The binder covered a helical surface on a bacterial Gcp-like domain-containing protein. Two stretches of helix formed this site, with aliphatic and aromatic side chains running between them and charged groups around the margins. The binder, a 72-residue miniprotein, lay against it with its second and third helices.

Target sequence: MKKEKITLQLKDNKKVIGSSLWNDENNLSEKLLPEIDKLIRKNKINKENIKLTVKTDIPAGYTTTRIAKSVANAWNYANK

Starting binder sequence: MSEEEKELEELIKKFEKLAKKARKKKKESVAAEIEAFAFVSKNYEELKKTGDLKVYVKVIRGMVKMLEEALE

Computed backbone of the complex, before any changes:
Amino acid sequence: MKKEKITLQLKDNKKVIGSSLWNDENNLSEKLLPEIDKLIRKNKINKENIKLTVKTDIPAGYTTTRIAKSVANAWNYANK
Amino acid sequence: MSEEEKELEELIKKFEKLAKKARKKKKESVAAEIEAFAFVSKNYEELKKTGDLKVYVKVIRGMVKMLEEALE
Repeated sequence: MKKEKITLQLKDNKKVIGSSLWNDENNLSEKLLPEIDKLIRKNKINKENIKLTVKTDIPAGYTTTRIAKSVANAWNYANK
Repeated sequence: MSEEEKELEELIKKFEKLAKKARKKKKESVAAEIEAFAFVSKNYEELKKTGDLKVYVKVIRGMVKMLEEALE
């Protein structure tokens, strides 16, 4: 089975200003939140209109995809 | 216990109460958040080791807000 990938994108008014990529190896919980933190620290601090987006080749119905997108949505919701 | 840890514990308790209510009412709009909460909560101790509680608190706070609005 091919390794699927998860990409986090940090966007400022729809422009991608940073990204993070890793292979999904049953490591979502170890990677997701720390990679979000790294991305925020590196590319944006204290800016409005910053959005976190998840892209993946893992199908939408799979647990990994649902969890990753839900976490990003929640972060965006709290960041408003 | 740090202020972040105290806030997180209160948010987790609140989320769990709201999640039970949402399941009882079959609120599908937040089903993904309930599933995600269970998943990320397993790794709280690892996150403490990295010092990454601020992101976790923000995520859980967002989830609580989403459930509160769905259930109002």

All structures and effects on binding described here were computed, and none was measured.

At the start, the binder's second helix placed F39 against target L28, S29 and I67, while E35 formed a salt bridge with target R66. Along the third helix, binder V55, V59, M63 and M66 followed the target from I36 past V71 and W75 to Y77. Each variant was made from the working design, the best up to that point, and compared with it. Changes always refer to binder residues.

The first variant combined D52->M and E69->L, at opposite ends of the third helix, and its predicted affinity was much lower. D52 had been close to the like charge of target D37, and E69 had hydrogen-bonded to target Y77. Leucine cannot make that bond, which may have outweighed any relief of repulsion, but the variant could not be placed reliably on the target. The starting design was kept.

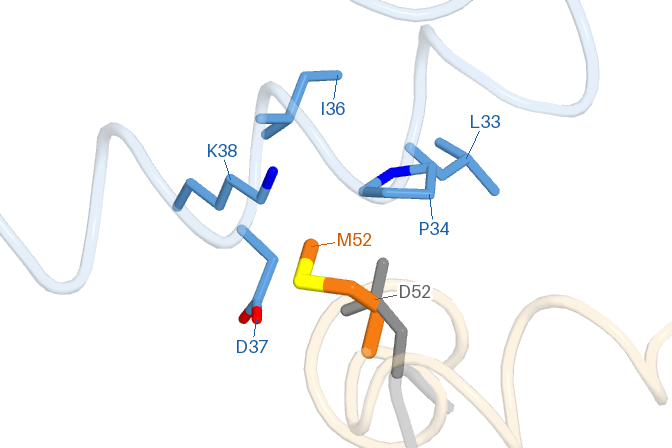
D52->M near target L33, P34 and D37, laid onto the earlier pose, with the old side chain gray, the new one orange and target residues blue. In every panel, a dashed line is a polar contact in that particular model; the text goes by what most predictions agree on, which may be fewer bonds.

E35->P with Y56->F gave a far poorer predicted binder and was dropped. Proline removed the carboxylate that had paired with target R66 and would be expected to distort the second helix. That seems more disruptive than losing the hydroxyl of Y56, which lay against target L33, although no dependable complex emerged to show it.

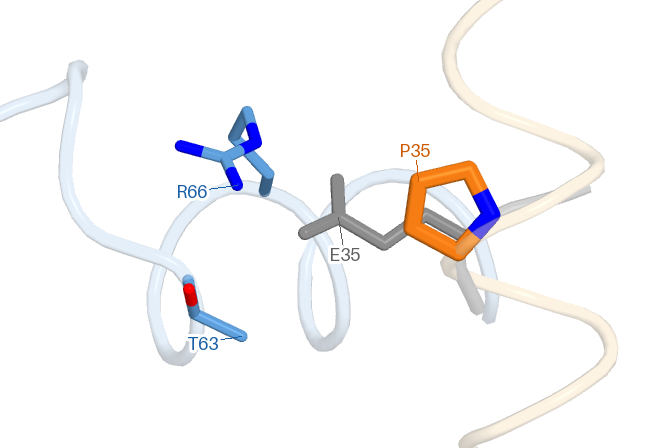
E35->P beside target T63 and R66, superimposed on the earlier pose.

With F39->L, V55->T and K65->R, the modelled interaction was essentially unchanged. L39 touched target L28, S29 and I67 just as phenylalanine had, suggesting that an aliphatic side chain could serve there. T55 stayed against target I36 and D37 and added a hydrogen bond to D37, while R65 remained on target Y77. Binder L47 lost touch with target P34. The starting design stayed in place.

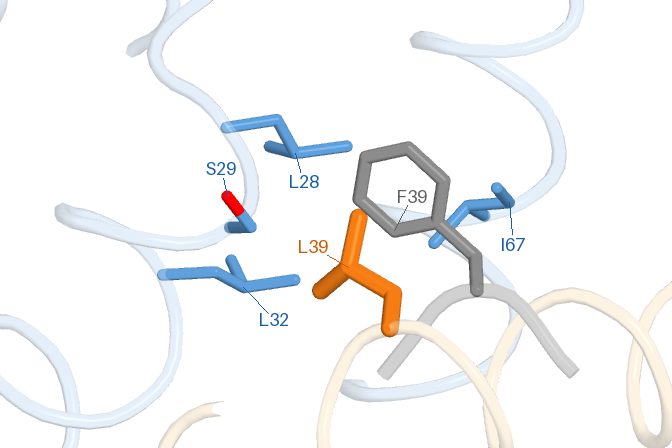
F39->L among target L28, S29, L32 and I67.

E33->H and K58->I together were predicted to impair binding severely, and were set aside. Binder E33 had only grazed target S70, whereas K58 had rested on target W75 and A78 and hydrogen-bonded to N79. Isoleucine cannot supply that bond, but the binder's position became too uncertain to assign a cause.

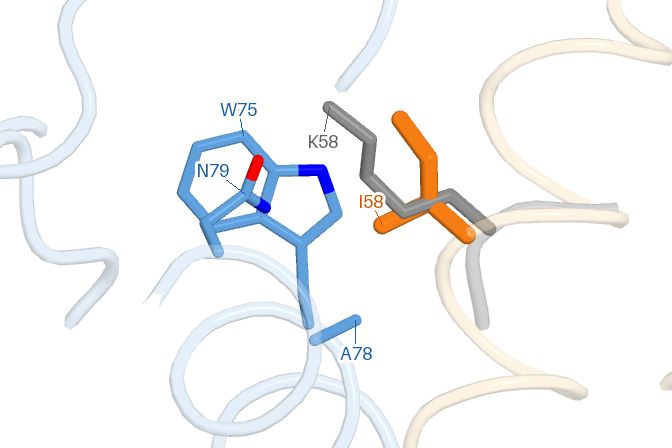
K58->I beside target W75, A78 and N79.

For F39->H and M63->E, the modelled interaction became much weaker, and neither was kept. Both put polar groups where hydrophobic ones had met the target, F39 at L28 and I67, and M63 at V71 and A74. No clear binding arrangement was found. Burying a glutamate against such nonpolar residues would probably be costly.

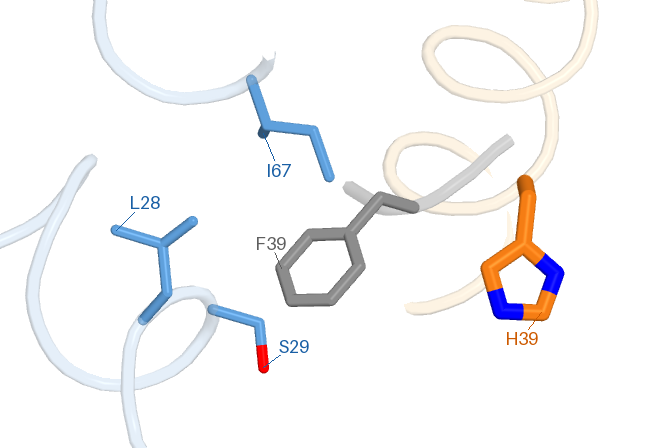
F39->H near target L28, S29 and I67, shown on the earlier pose.

A36->V with M63->F was also a much poorer predicted binder and was discarded. Binder A36 had sat at the edge of contact with target I67, S70 and V71, and M63 also met V71. A branched side chain and a rigid ring may have crowded this shared patch, though there was no trustworthy structure in which to check.

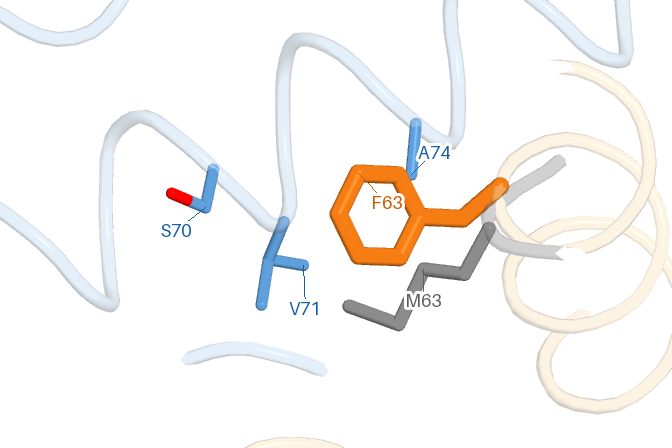
M63->F against target S70, V71 and A74, overlaid on the earlier pose.

After E35->Y, G62->Y and K65->E, predicted affinity was far lower, and the working design remained as it was. The variant gave up the salt bridge to target R66, put a large ring where glycine had skimmed target A74, Y77 and A78, and reversed a charge beside Y77. Any of these could explain why it had no well-defined place on the target.

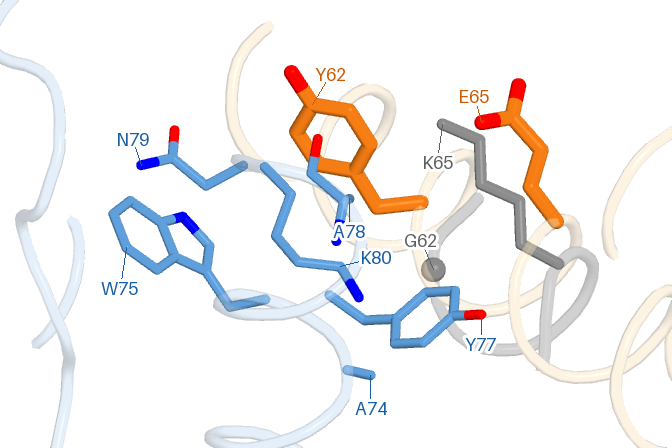
G62->Y and K65->E near target A74, Y77, A78 and K80, laid onto the earlier pose.

E33->T and N43->H, both in the second helix, made the modelled interaction much weaker and were not retained. Binder E33 had been marginal at target S70, and N43 had rested on target S29. Threonine is less favorable in a helix and histidine is bulkier than asparagine, but the unresolved docking left the cause open.

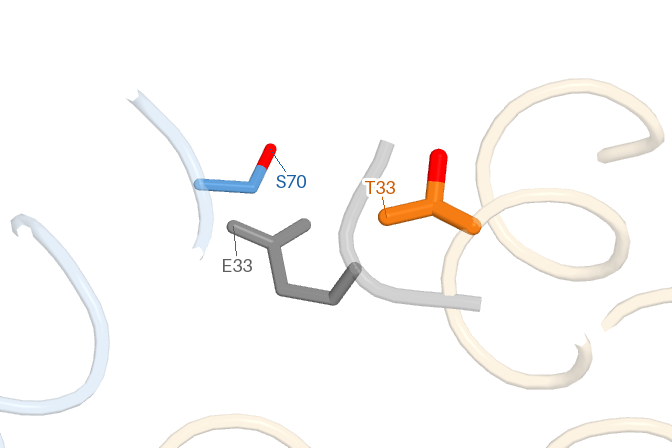
E33->T near target S70, superimposed on the earlier pose.

L47->F with K58->I gave a better predicted binder. L47 had touched target L33 and P34, and the new ring lay against P34 and D37. I58 kept the contact with target W75 but gave up A78 and the hydrogen bond to N79, so that bond was evidently dispensable here. Binder V55 gained target L33 and W75, V59 lost W75, and K65 found a hydrogen bond to the backbone of target A78. Since K58->I had fared badly alongside E33->H, its value may have depended on its neighbors, or the phenylalanine may have supplied the gain. This variant became the working design.

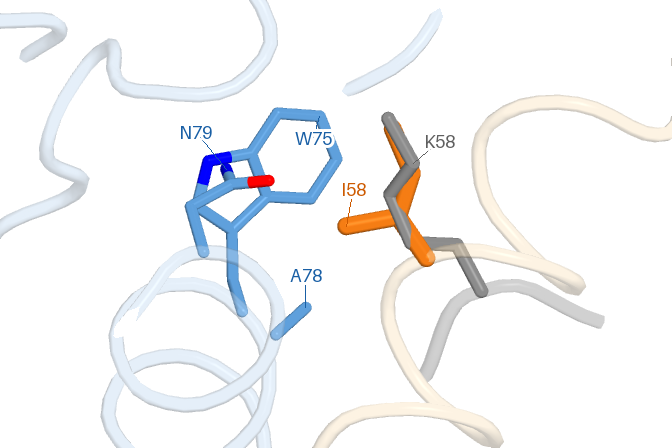
K58->I with target W75, A78 and N79.

G62->D and K65->R were predicted to impair binding greatly and were dropped. K65 had been lying on target Y77 and bonding to the backbone at A78 and K80. Arginine had been tolerated there earlier, so suspicion falls on the aspartate, a charge in the narrow space by target A74, Y77 and A78. This is only an inference, as the complex was poorly defined.

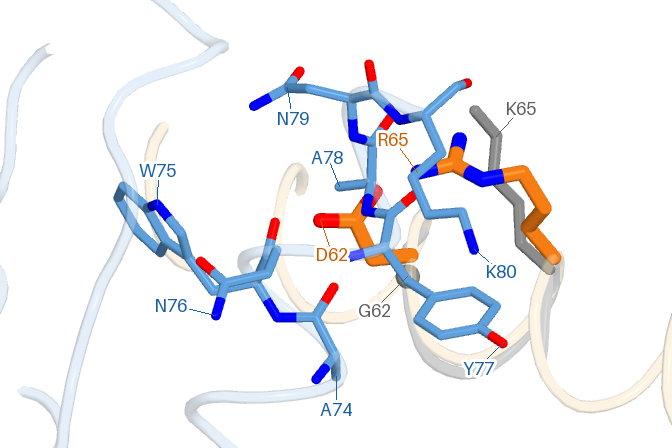
G62->D and K65->R near target A74, Y77, A78 and K80, shown on the earlier pose.

With V55->Y and E69->G, predicted affinity was much lower, and the working design stood. Binder V55 had fitted among target L33, I36, D37 and W75, where tyrosine may have been too large. Glycine removed the side chain that touched target Y77 and could have frayed the helix end. No reliable placement was available to separate these possibilities.

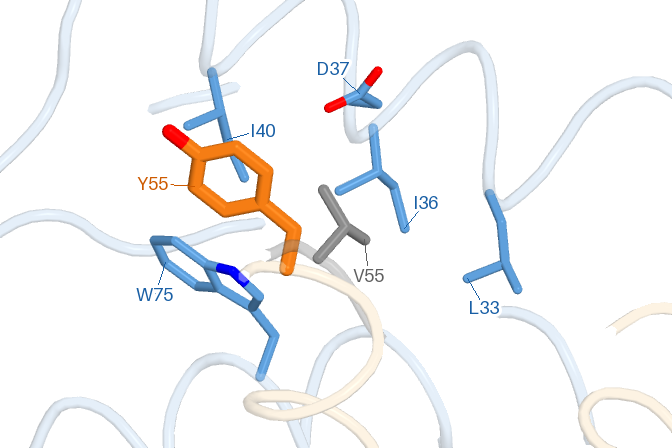
V55->Y among target L33, I36, D37 and W75.

F39->L, V40->N and M66->V produced a far poorer predicted binder, which was discarded. Its orientation on the target was uncertain, but leucine at 39 had been tolerated before, making the other changes likelier causes. Asparagine put a polar amide against target L33, and valine probably lacked the reach of M66 across target N73, A74 and Y77.

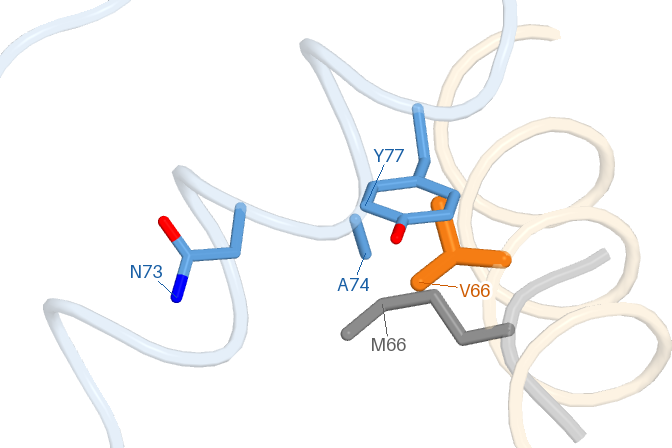
M66->V beside target N73, A74 and Y77, overlaid on the earlier pose.

When V40->L was paired with K65->M, the modelled interaction got stronger. The longer L40 kept target L33 and reached V71 as well. M65 exchanged the lysine's backbone hydrogen bonds for nonpolar contact with target A78, while staying on Y77. Binder V59 regained target W75, although V55 lost it, E35 left I67, F47 left D37, and E46 approached the like charge of target E30. Better hydrophobic coverage plausibly outweighed these costs, and both changes were carried forward.

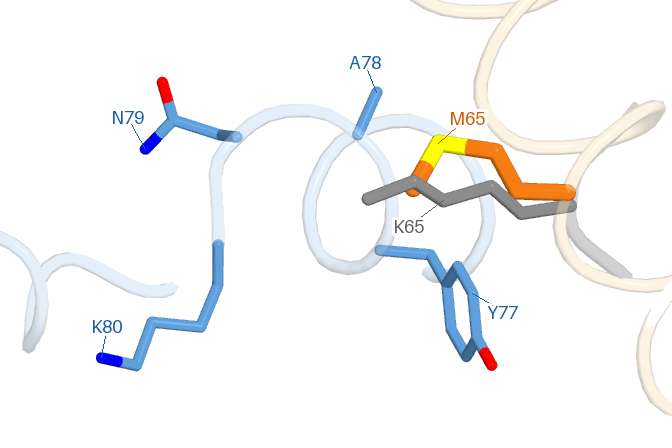
K65->M beside target Y77, A78, N79 and K80.

Predicted affinity was lower with F39->Q and V55->I. Q39 held only target I67, losing L28 and S29. I55 added target L33 and W75 to the valine's I36 and D37, but binder V59 lost W75 and M63 lost A74. New hydrogen bonds from binder E33 to target S70 and from N43 to the backbone of S29 apparently did not compensate. Uncovering target L28 is a plausible cause, and the variant was not adopted.

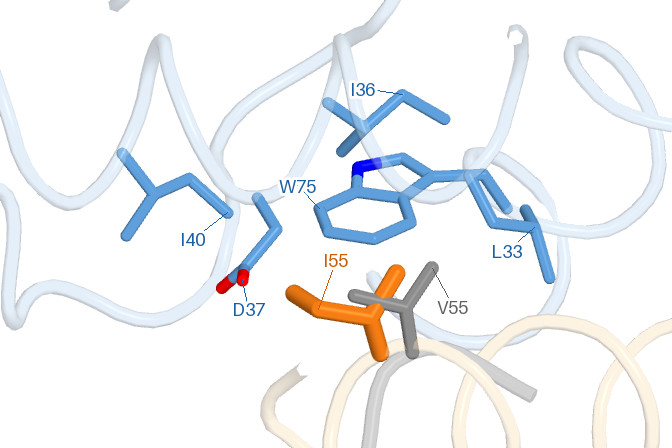
V55->I among target L33, I36, D37 and W75.

E33->H, D52->S and K54->G were together predicted to improve binding. Serine removed the negative charge near target D37 and settled against target L33 and P34, while binder E35 recovered its contact with target I67. Neither H33 nor G54 made a persistent contact, so the serine is the most natural explanation, though it was never tested alone. Methionine at 52 had also removed the charge, in a variant that fared badly, so side-chain size or the accompanying changes probably mattered too. All three changes entered the working design.

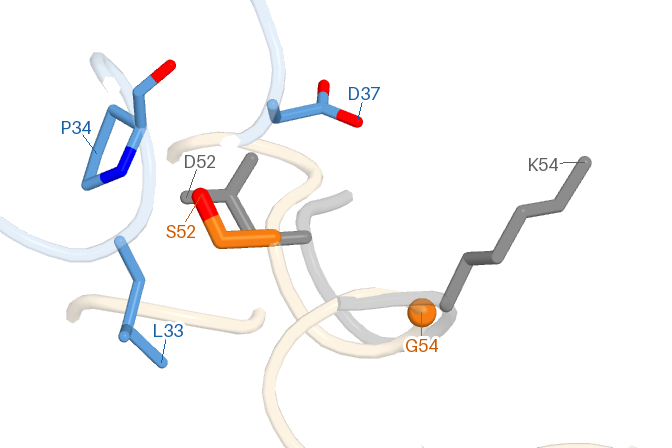
D52->S and K54->G, with target L33, P34 and D37.

The modelled interaction became much weaker with N43->T and I58->W, and both were left behind. T43 still touched target S29, and tryptophan extended beyond target W75 to A78 and N79. Binder F47 gained target P34, yet S52 and V55 both lost target L33. The large ring may have shifted the start of the third helix away from that leucine.

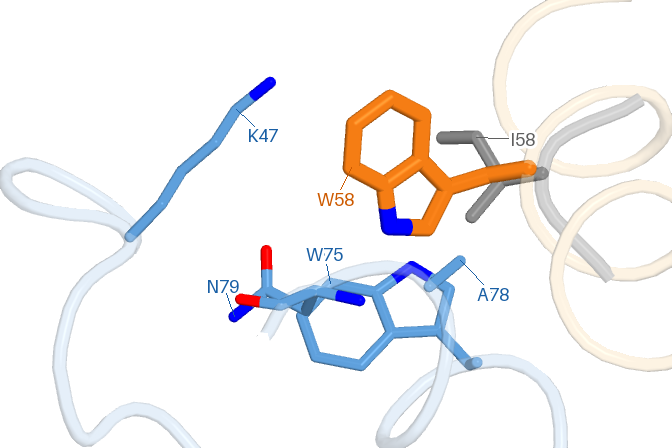
I58->W beside target W75, A78 and N79.

F39->Q with I58->L gave much lower predicted affinity and was not kept. Glutamine again lost target L28 and S29, retaining I67. L58 added target A78 to W75, binder H33 hydrogen-bonded to target S70, and A36 met I67, but S52 and V55 again came off target L33. As with tryptophan, added contact around position 58 coincided with losses at L33, which may have compounded the cost of the glutamine.

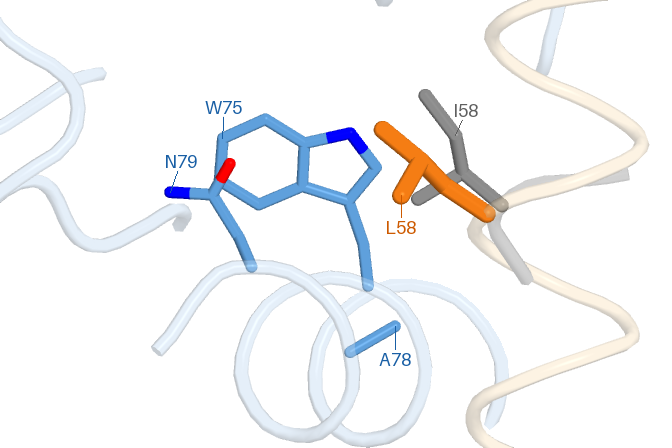
I58->L beside target W75, A78 and N79.

The best design overall carried E33->H, V40->L, L47->F, D52->S, K54->G, K58->I and K65->M. It was a far better predicted binder than the start, and its interface was modelled with confidence.

Final binder sequence: MSEEEKELEELIKKFEKLAKKARKKKKESVAAHIEAFAFLSKNYEEFKKTGSLGVYVIVIRGMVMMLEEALE

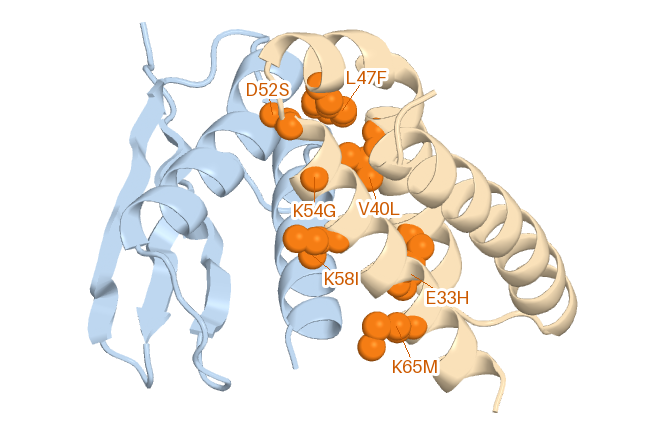
The whole final complex, with the target pale blue, the binder pale orange and side chains that differ from the start as orange spheres.

The predictions favor close, largely hydrophobic coverage of this target, especially around its L33, which binder L40, F47, S52, V55 and Y56 all touched in the final model. They favor phenylalanine at binder position 39, or possibly leucine, against target L28, S29 and I67, and a small uncharged residue at 52 near target D37. Along the other target helix, they favor compact branched side chains, I58 and V59, at W75 and V71, with flexible methionines at 65 and 66 over A74, Y77 and A78. Polar contacts persisted at the margins, from binder E35 to target R66 and from E69 to Y77.

Because changes always came in combination, the cautions are tentative. The predictions disfavor polar residues at binder positions 39, 40 and 63, added bulk or charge at 62, large rings at 55, 58 and 63, and loss of the glutamates at 35 and 69. They also weigh against gaining peripheral contacts at the expense of those with target L28 and L33.